The target is a DUF433 domain-containing protein from the Bacteroidota/Chlorobiota group.

Target sequence: MNTVNERITINPEQCGGQPCIRGMRIRVIDILDLLSSGLSVKEILTELPDLEKEDIKSAIKFARNRTNNN

Starting nanobody, numbered sequentially along the chain: QVQLVESGGGLVQAGGSLRLACIASGRTDNIFRVAWFRQAPGKEREFVAAILLSSGSTYYGESVKGRFTISRDNAKNTVYLQMNRLKPEDTAVYFCAALQRSSGSDSGPGYEKFWGQGTQVTVSS

Structure prediction before any mutation:
């Protein structure tokens, strides 16, 4: 398990090796999909109570950095 | 552990209506979101509508707002998509997807995503 930043982890044996939040089975892409389908940050935190507000910020930052590296 | 089956697709004239059903079976506890997506040939999969099963809140893609309605029947483990005033550009394979919160300590916190096999909707002019 490798931590990309303090909140994003990549583990080949988890989530098909996709970036996830703090070793949980919650993918960065899944957070982005919830936001893009219209859920607010508050609604996401309600449905996934193991998340924190800073986790959502980290997922967005991670996705931004990935587009810059291409 | 969750199987989703779509039904209700078919051929309909422009201006007509169809109702799709997404029927869940297997371990359906802790499903918290059901959504519909669609994919037309040569296009990317598009978000259509979603419902949060905890609150009943609904969400719609811009191209379908005011025409489509998502709803649920908890007694039947079924989510419906009522599609009204259909247009030829609504022609696509429609997929339902479910998000299930992990309940087991062996798996840790998280969720799983499940997809149905899809149902064809064809709207003729």
């Amino acid at each position: 398990m490798n931590t990309v930043n303090e909140r994003i982890t990549i583990n080949p044996e988890q989530c098909g090796g996709q970036p996830c939040i703090r070793g949980m089975r919650i993918r960065v892409i899944d957070i982005l999909d919830l936001l893009s389908s219209g859920l607010s940050v508050k609604e996401i935190l309600t449905e996934l109570p193991d998340l924190e507000k800073e986790d959502i910020k980290s997922a967005i930052k991670f996705a931004r950095n990935r587009t810059n590296n291409n | 552990q969750v199987q989703l089956v779509e039904s209700g697709g078919g051929l309909v004239q422009a201006g007509g209506s169809l109702r799709l059903a997404c029927i869940a079976s297997g371990r359906t506890d802790n499903i918290f979101r059901v959504a519909w997506f669609r994919q037309a040939p040569g296009k990317e999969r598009e978000f259509v509508a979603a419902i949060l099963l905890s609150s009943g809140s609904t969400y719609y893609g811009e191209s379908v707002k005011g025409r489509f309605t998502i709803s649920r029947d908890n007694a039947k483990n079924t989510v419906y998509l009522q599609m009204n005033r259909l247009k030829p550009e609504d022609t696509a394979v429609y997929f339902c997807a479910a998000l299930q919160r992990s309940s087991g300590s062996d798996s840790g916190p998280g969720y799983e995503k499940f997809w149905g096999q899809g149902t064809q909707v064809t709207v003729s002019s």

All structures and binding effects here are computed, not measured, and could be mistaken.

The first trial, R101Y in CDR3, is predicted to make the nanobody bind better. Arg101 forms a salt bridge with the target's Glu47 and a hydrogen bond to its backbone. Tyr101 gives these up, lies against the target's Ile26, Leu48, Pro49 and Asp50, and hydrogen-bonds to Asp50. A ring with a polar tip seems to suit this greasy patch with an acidic edge. The swap is carried forward.

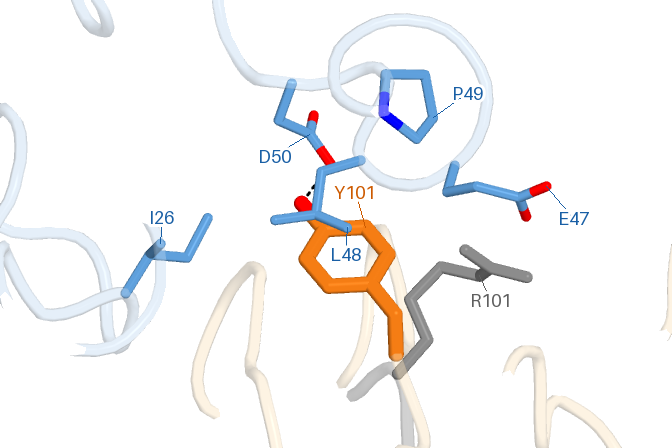
R101Y near target Ile26, Glu47, Leu48, Pro49 and Asp50, with the old side chain gray, the new one orange and target residues blue. Throughout, dashed lines are the polar contacts of just the one model drawn; the text counts only contacts that most of the models share.

The L52I variant, altered in CDR2, is expected to bind about as strongly as the best design so far. Leu52 rests on the target's Leu39, while Ile52 reaches both Leu39 and Glu47, and the backbone of binder Gly108 gains a hydrogen bond to target Arg25. These similar hydrophobic side chains probably do much the same job, and leucine stays.

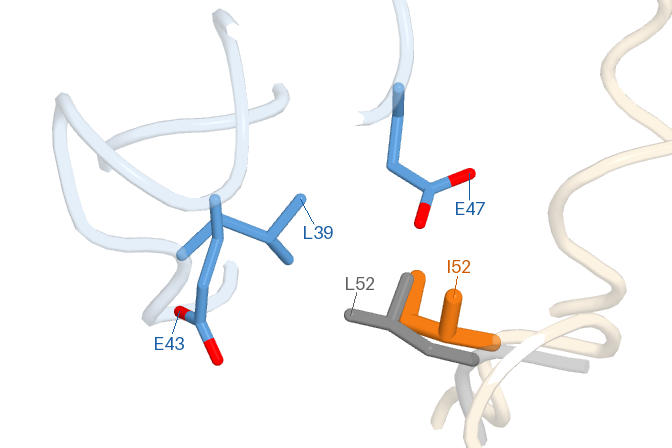
L52I beside target Leu39, Glu43 and Glu47.

With S107Y in CDR3, predicted binding deteriorates sharply. Ser107 only grazes the target's Arg25, yet with tyrosine there the nanobody cannot be placed reliably on the target. A light contact does not guarantee room for a ring.

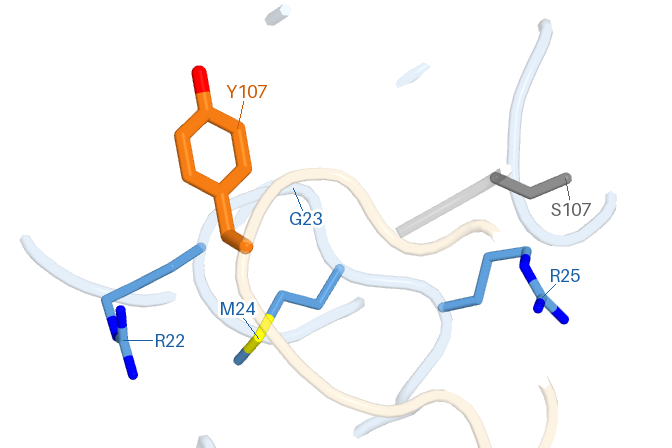
S107Y laid onto the earlier design's pose, near target Arg22, Gly23, Met24 and Arg25.

Modelled binding after Y101M is far weaker. Methionine is hydrophobic, but it lacks the flat ring that covers the target's Ile26, Leu48 and Pro49 and the hydroxyl that bonds to Asp50. No dependable arrangement of the complex emerges, which suggests that greasiness alone is insufficient here.

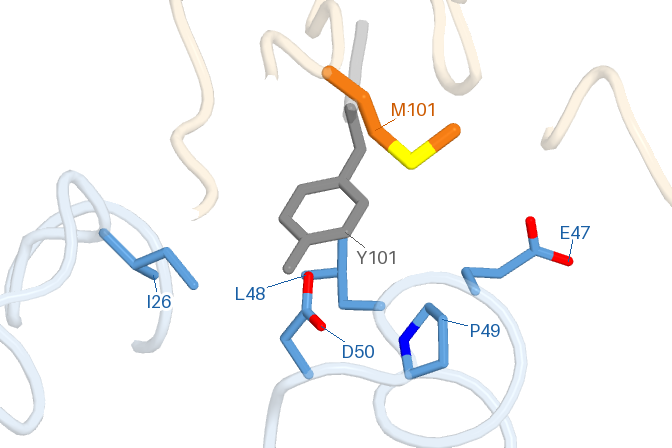
Y101M among target Ile26, Glu47, Leu48, Pro49 and Asp50.

For the nanobody carrying S107W, computed association is strongly disfavored relative to the best design so far. Serine's faint touch on target Arg25 gives way to an uncertain binding mode, as it does with tyrosine. Bulky aromatics may crowd this stretch of CDR3 or change its shape.

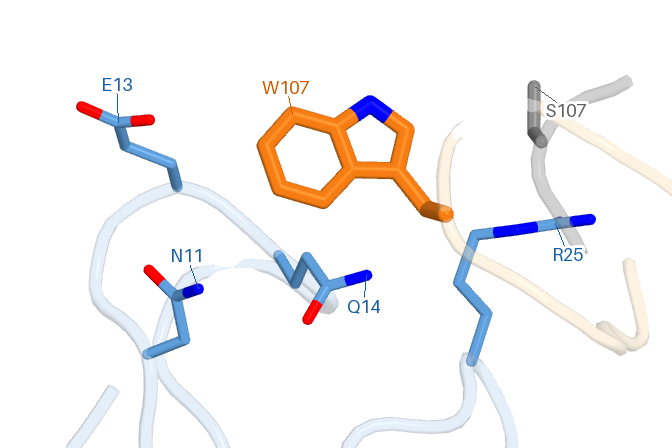
S107W with target Asn11, Glu13, Gln14 and Arg25.

The next swap is P109W, also in CDR3, and predicted affinity worsens greatly. Pro109 sits against the target's Met24 and Asp50, and its backbone hydrogen-bonds to that of Arg25. The tryptophan variant finds no convincing fit. Proline restricts backbone rotation, so it may hold the loop in shape for that bond.

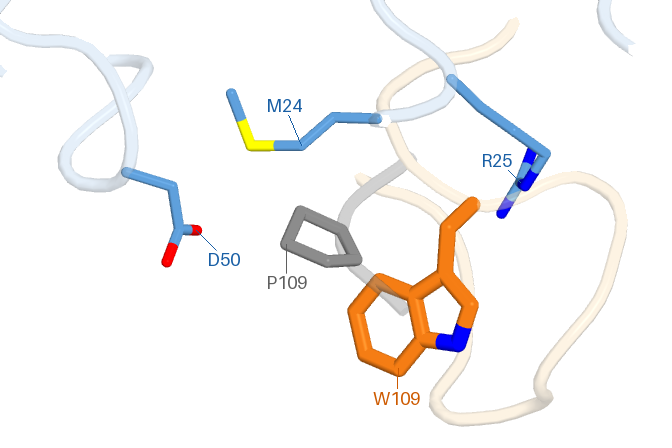
P109W laid onto the earlier design's pose, near target Met24, Arg25 and Asp50.

R33N, in CDR1, is predicted to make the nanobody bind much worse. Arg33 hydrogen-bonds to the target's Ser37, whereas with Asn33 the placement of the whole binder is in doubt. Asparagine can form hydrogen bonds too, but may be too short, and it removes a positive charge near a rather acidic surface.

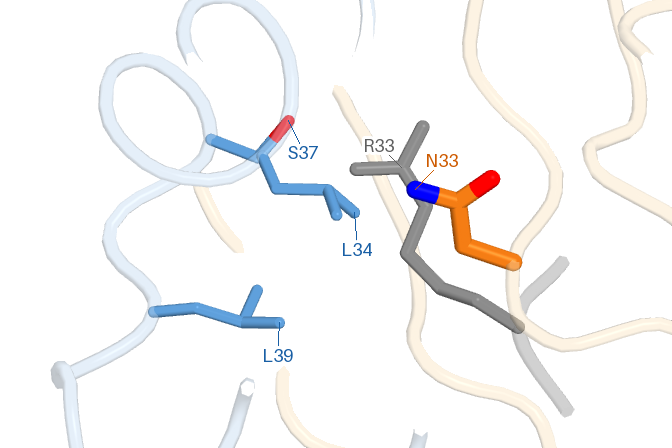
R33N near target Leu34, Ser37 and Leu39.

The P109R variant is expected to bind far more weakly. Arginine could in principle pair with the target's Asp50, but no trustworthy complex appears. A long, flexible side chain seems a poor substitute for proline's compact fit against Met24 and Asp50.

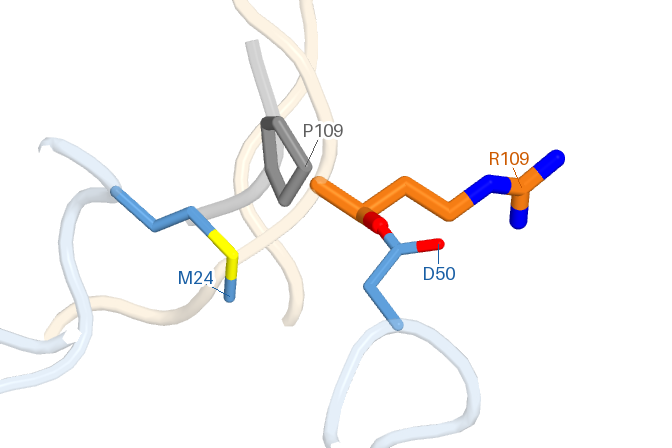
P109R beside target Met24 and Asp50.

With P109Y, modelled binding falls steeply, and the nanobody's position is again unresolved. Tryptophan, arginine and tyrosine differ in chemistry, but all are larger than proline and free the backbone. Either change could disturb the pairing with target Arg25, and these trials do not separate the two.

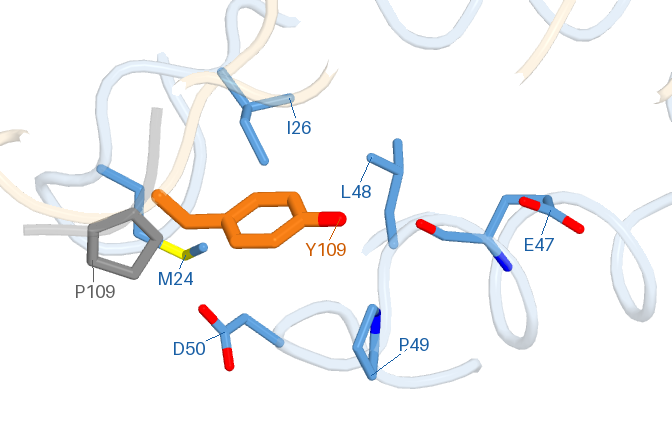
P109Y with target Met24, Ile26, Glu47, Leu48, Pro49 and Asp50.

Predicted binding after Y101L is much weaker, and the variant has no well-defined seat on the target. Leucine might seem a natural partner for the target's Ile26 and Leu48, but like methionine it offers neither tyrosine's broad face nor a hydrogen bond to Asp50.

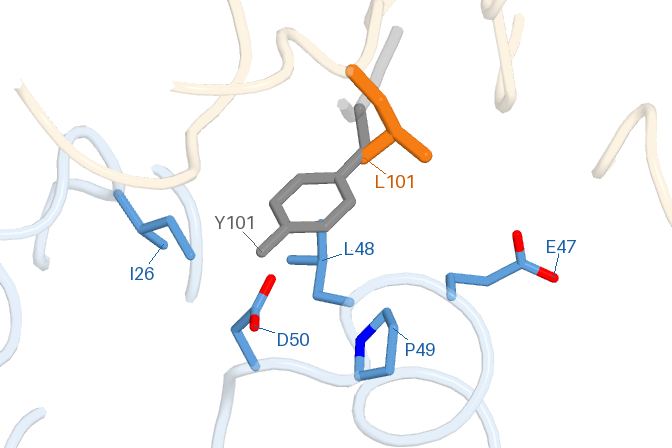
Y101L among target Ile26, Glu47, Leu48, Pro49 and Asp50.

For the nanobody carrying K113Y in CDR3, computed association is disfavored relative to the best design so far. Lys113 forms a salt bridge with the target's Asp33, while Tyr113 merely brushes Asp30 and Leu34. Binder Ser102 and the Gly108 backbone gain hydrogen bonds to target Arg25, but these apparently do not repay the lost charge pair. Lysine stays.

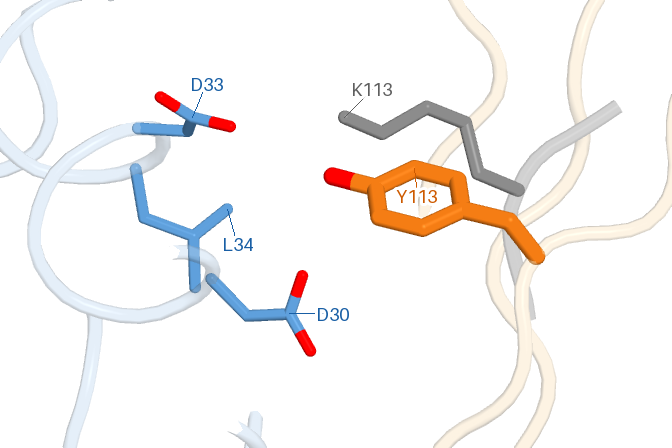
K113Y near target Asp30, Asp33 and Leu34.

The swap S54K, in CDR2, leaves predicted affinity roughly unchanged. Ser54 hydrogen-bonds to the target's Glu47, whereas Lys54 makes no lasting contact with the target. That hydrogen bond therefore looks dispensable, and a lysine near an acid does not automatically yield a salt bridge. Serine is retained.

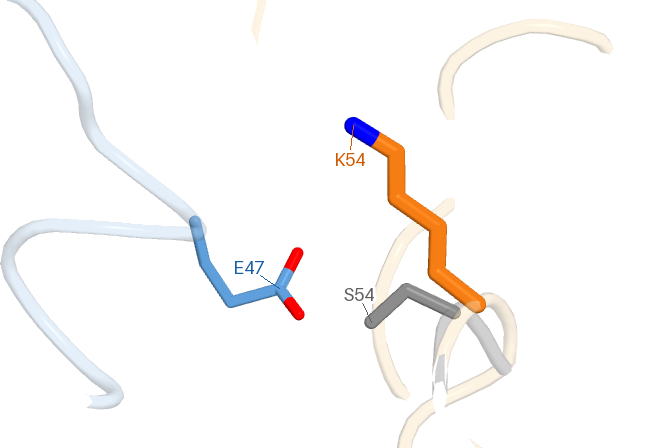
S54K beside target Glu47.

G108L, in CDR3, is predicted to make binding much worse. Gly108 has only slight contact with the target's Arg25, yet the leucine variant settles into no clear position, so contacts explain little here. Glycine may permit a bend or a close approach that leucine cannot.

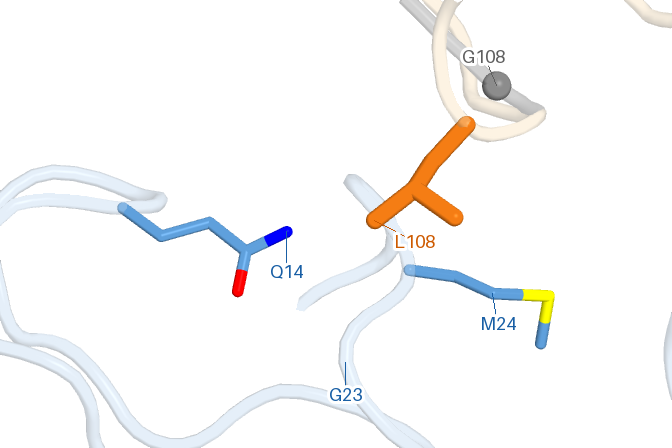
G108L with target Gln14, Gly23 and Met24.

The Y101W variant is expected to bind far more weakly, and its orientation on the target is uncertain. Tryptophan keeps an aromatic surface, but it is bulkier and its hydrogen-bond donor points differently. Taken with methionine and leucine, this suggests that tyrosine's particular shape and hydroxyl match the target patch from Ile26 to Asp50.

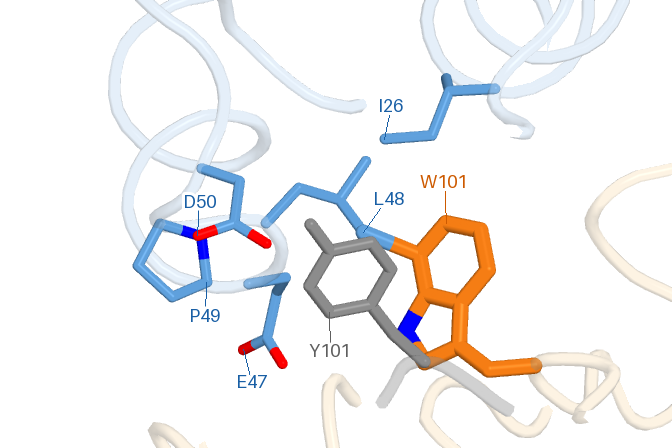
Y101W among target Ile26, Glu47, Leu48, Pro49 and Asp50.

With Y59I in CDR2, modelled binding deteriorates. Tyr59 lies across the target's Gly38, Leu39 and Glu43 and hydrogen-bonds to Glu43. Ile59 keeps only the contact with Gly38, although binder Leu52 now meets Glu43. Losing both coverage and a hydrogen bond probably accounts for the decline, and the swap is dropped.

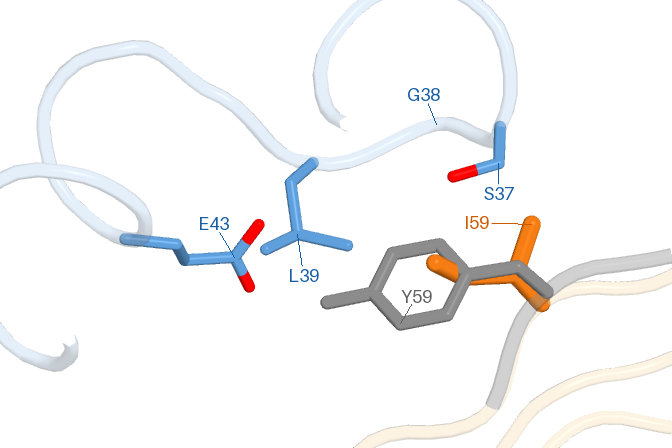
Y59I near target Ser37, Gly38, Leu39 and Glu43.

Predicted binding after Y59H is much stronger. Histidine also gives up tyrosine's contacts with target Leu39 and Glu43, but it both rests on Gly38 and hydrogen-bonds to its backbone. Binder Arg33 gains a hydrogen bond to the backbone of target Ser37 and contact with Leu39, and binder Leu52 meets Glu43. Meanwhile, binder Tyr111 loses contact with target Leu48, and binder Glu112 loses a salt bridge to Arg25.

The Leu52 contact also appears with isoleucine at 59, so it is unlikely to explain the gain alone. More plausibly, a compact polar ring suits the exposed backbone at target Gly38 and lets Arg33 settle closer. This swap is kept.

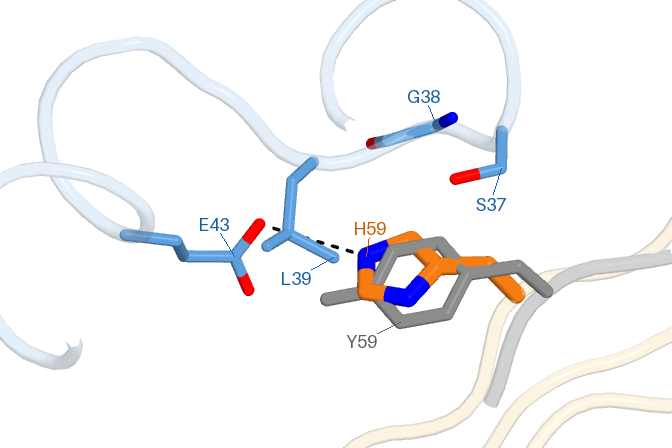
Y59H near target Ser37, Gly38, Leu39 and Glu43.

The best design overall is R101Y/Y59H. It is predicted to bind far better than the starting nanobody, with moderate confidence in its modelled interface.

Final sequence: QVQLVESGGGLVQAGGSLRLACIASGRTDNIFRVAWFRQAPGKEREFVAAILLSSGSTHYGESVKGRFTISRDNAKNTVYLQMNRLKPEDTAVYFCAALQYSSGSDSGPGYEKFWGQGTQVTVSS

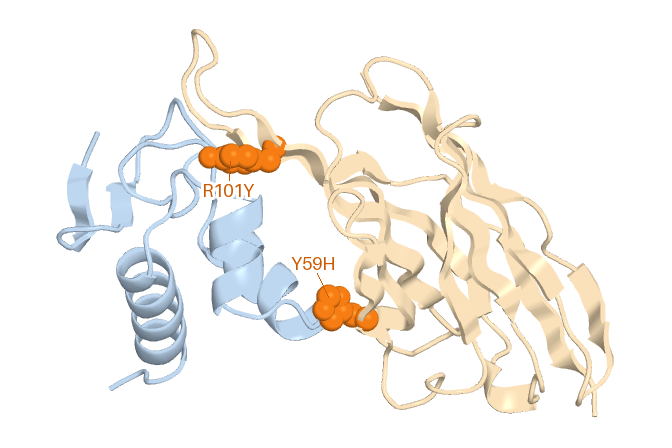
The whole final complex, with the target pale blue, the binder pale orange and the side chains changed by R101Y/Y59H as orange spheres.

For this target, the predictions favor tyrosine at binder position 101, covering target Ile26, Leu48 and Pro49 and bonding to Asp50. They favor histidine at 59 against the target's Gly38 backbone, a long hydrogen-bond donor such as Arg33 reaching Ser37, and a positive residue at 113 opposite Asp33. In CDR3 they favor keeping the small Ser107, Gly108 and Pro109, with the backbones of Gly108, Pro109 and Tyr111 bonding to target Arg25. Binder Phe32, Phe47 and Tyr111 also supply aromatic packing, though no trial tests them.

Position 52 accepts leucine or isoleucine, and 54 accepts serine or lysine. The predictions argue against bulky side chains at 107 to 109, methionine, leucine or tryptophan at 101, isoleucine at 59, asparagine at 33, and trading the charge at 113 for a ring.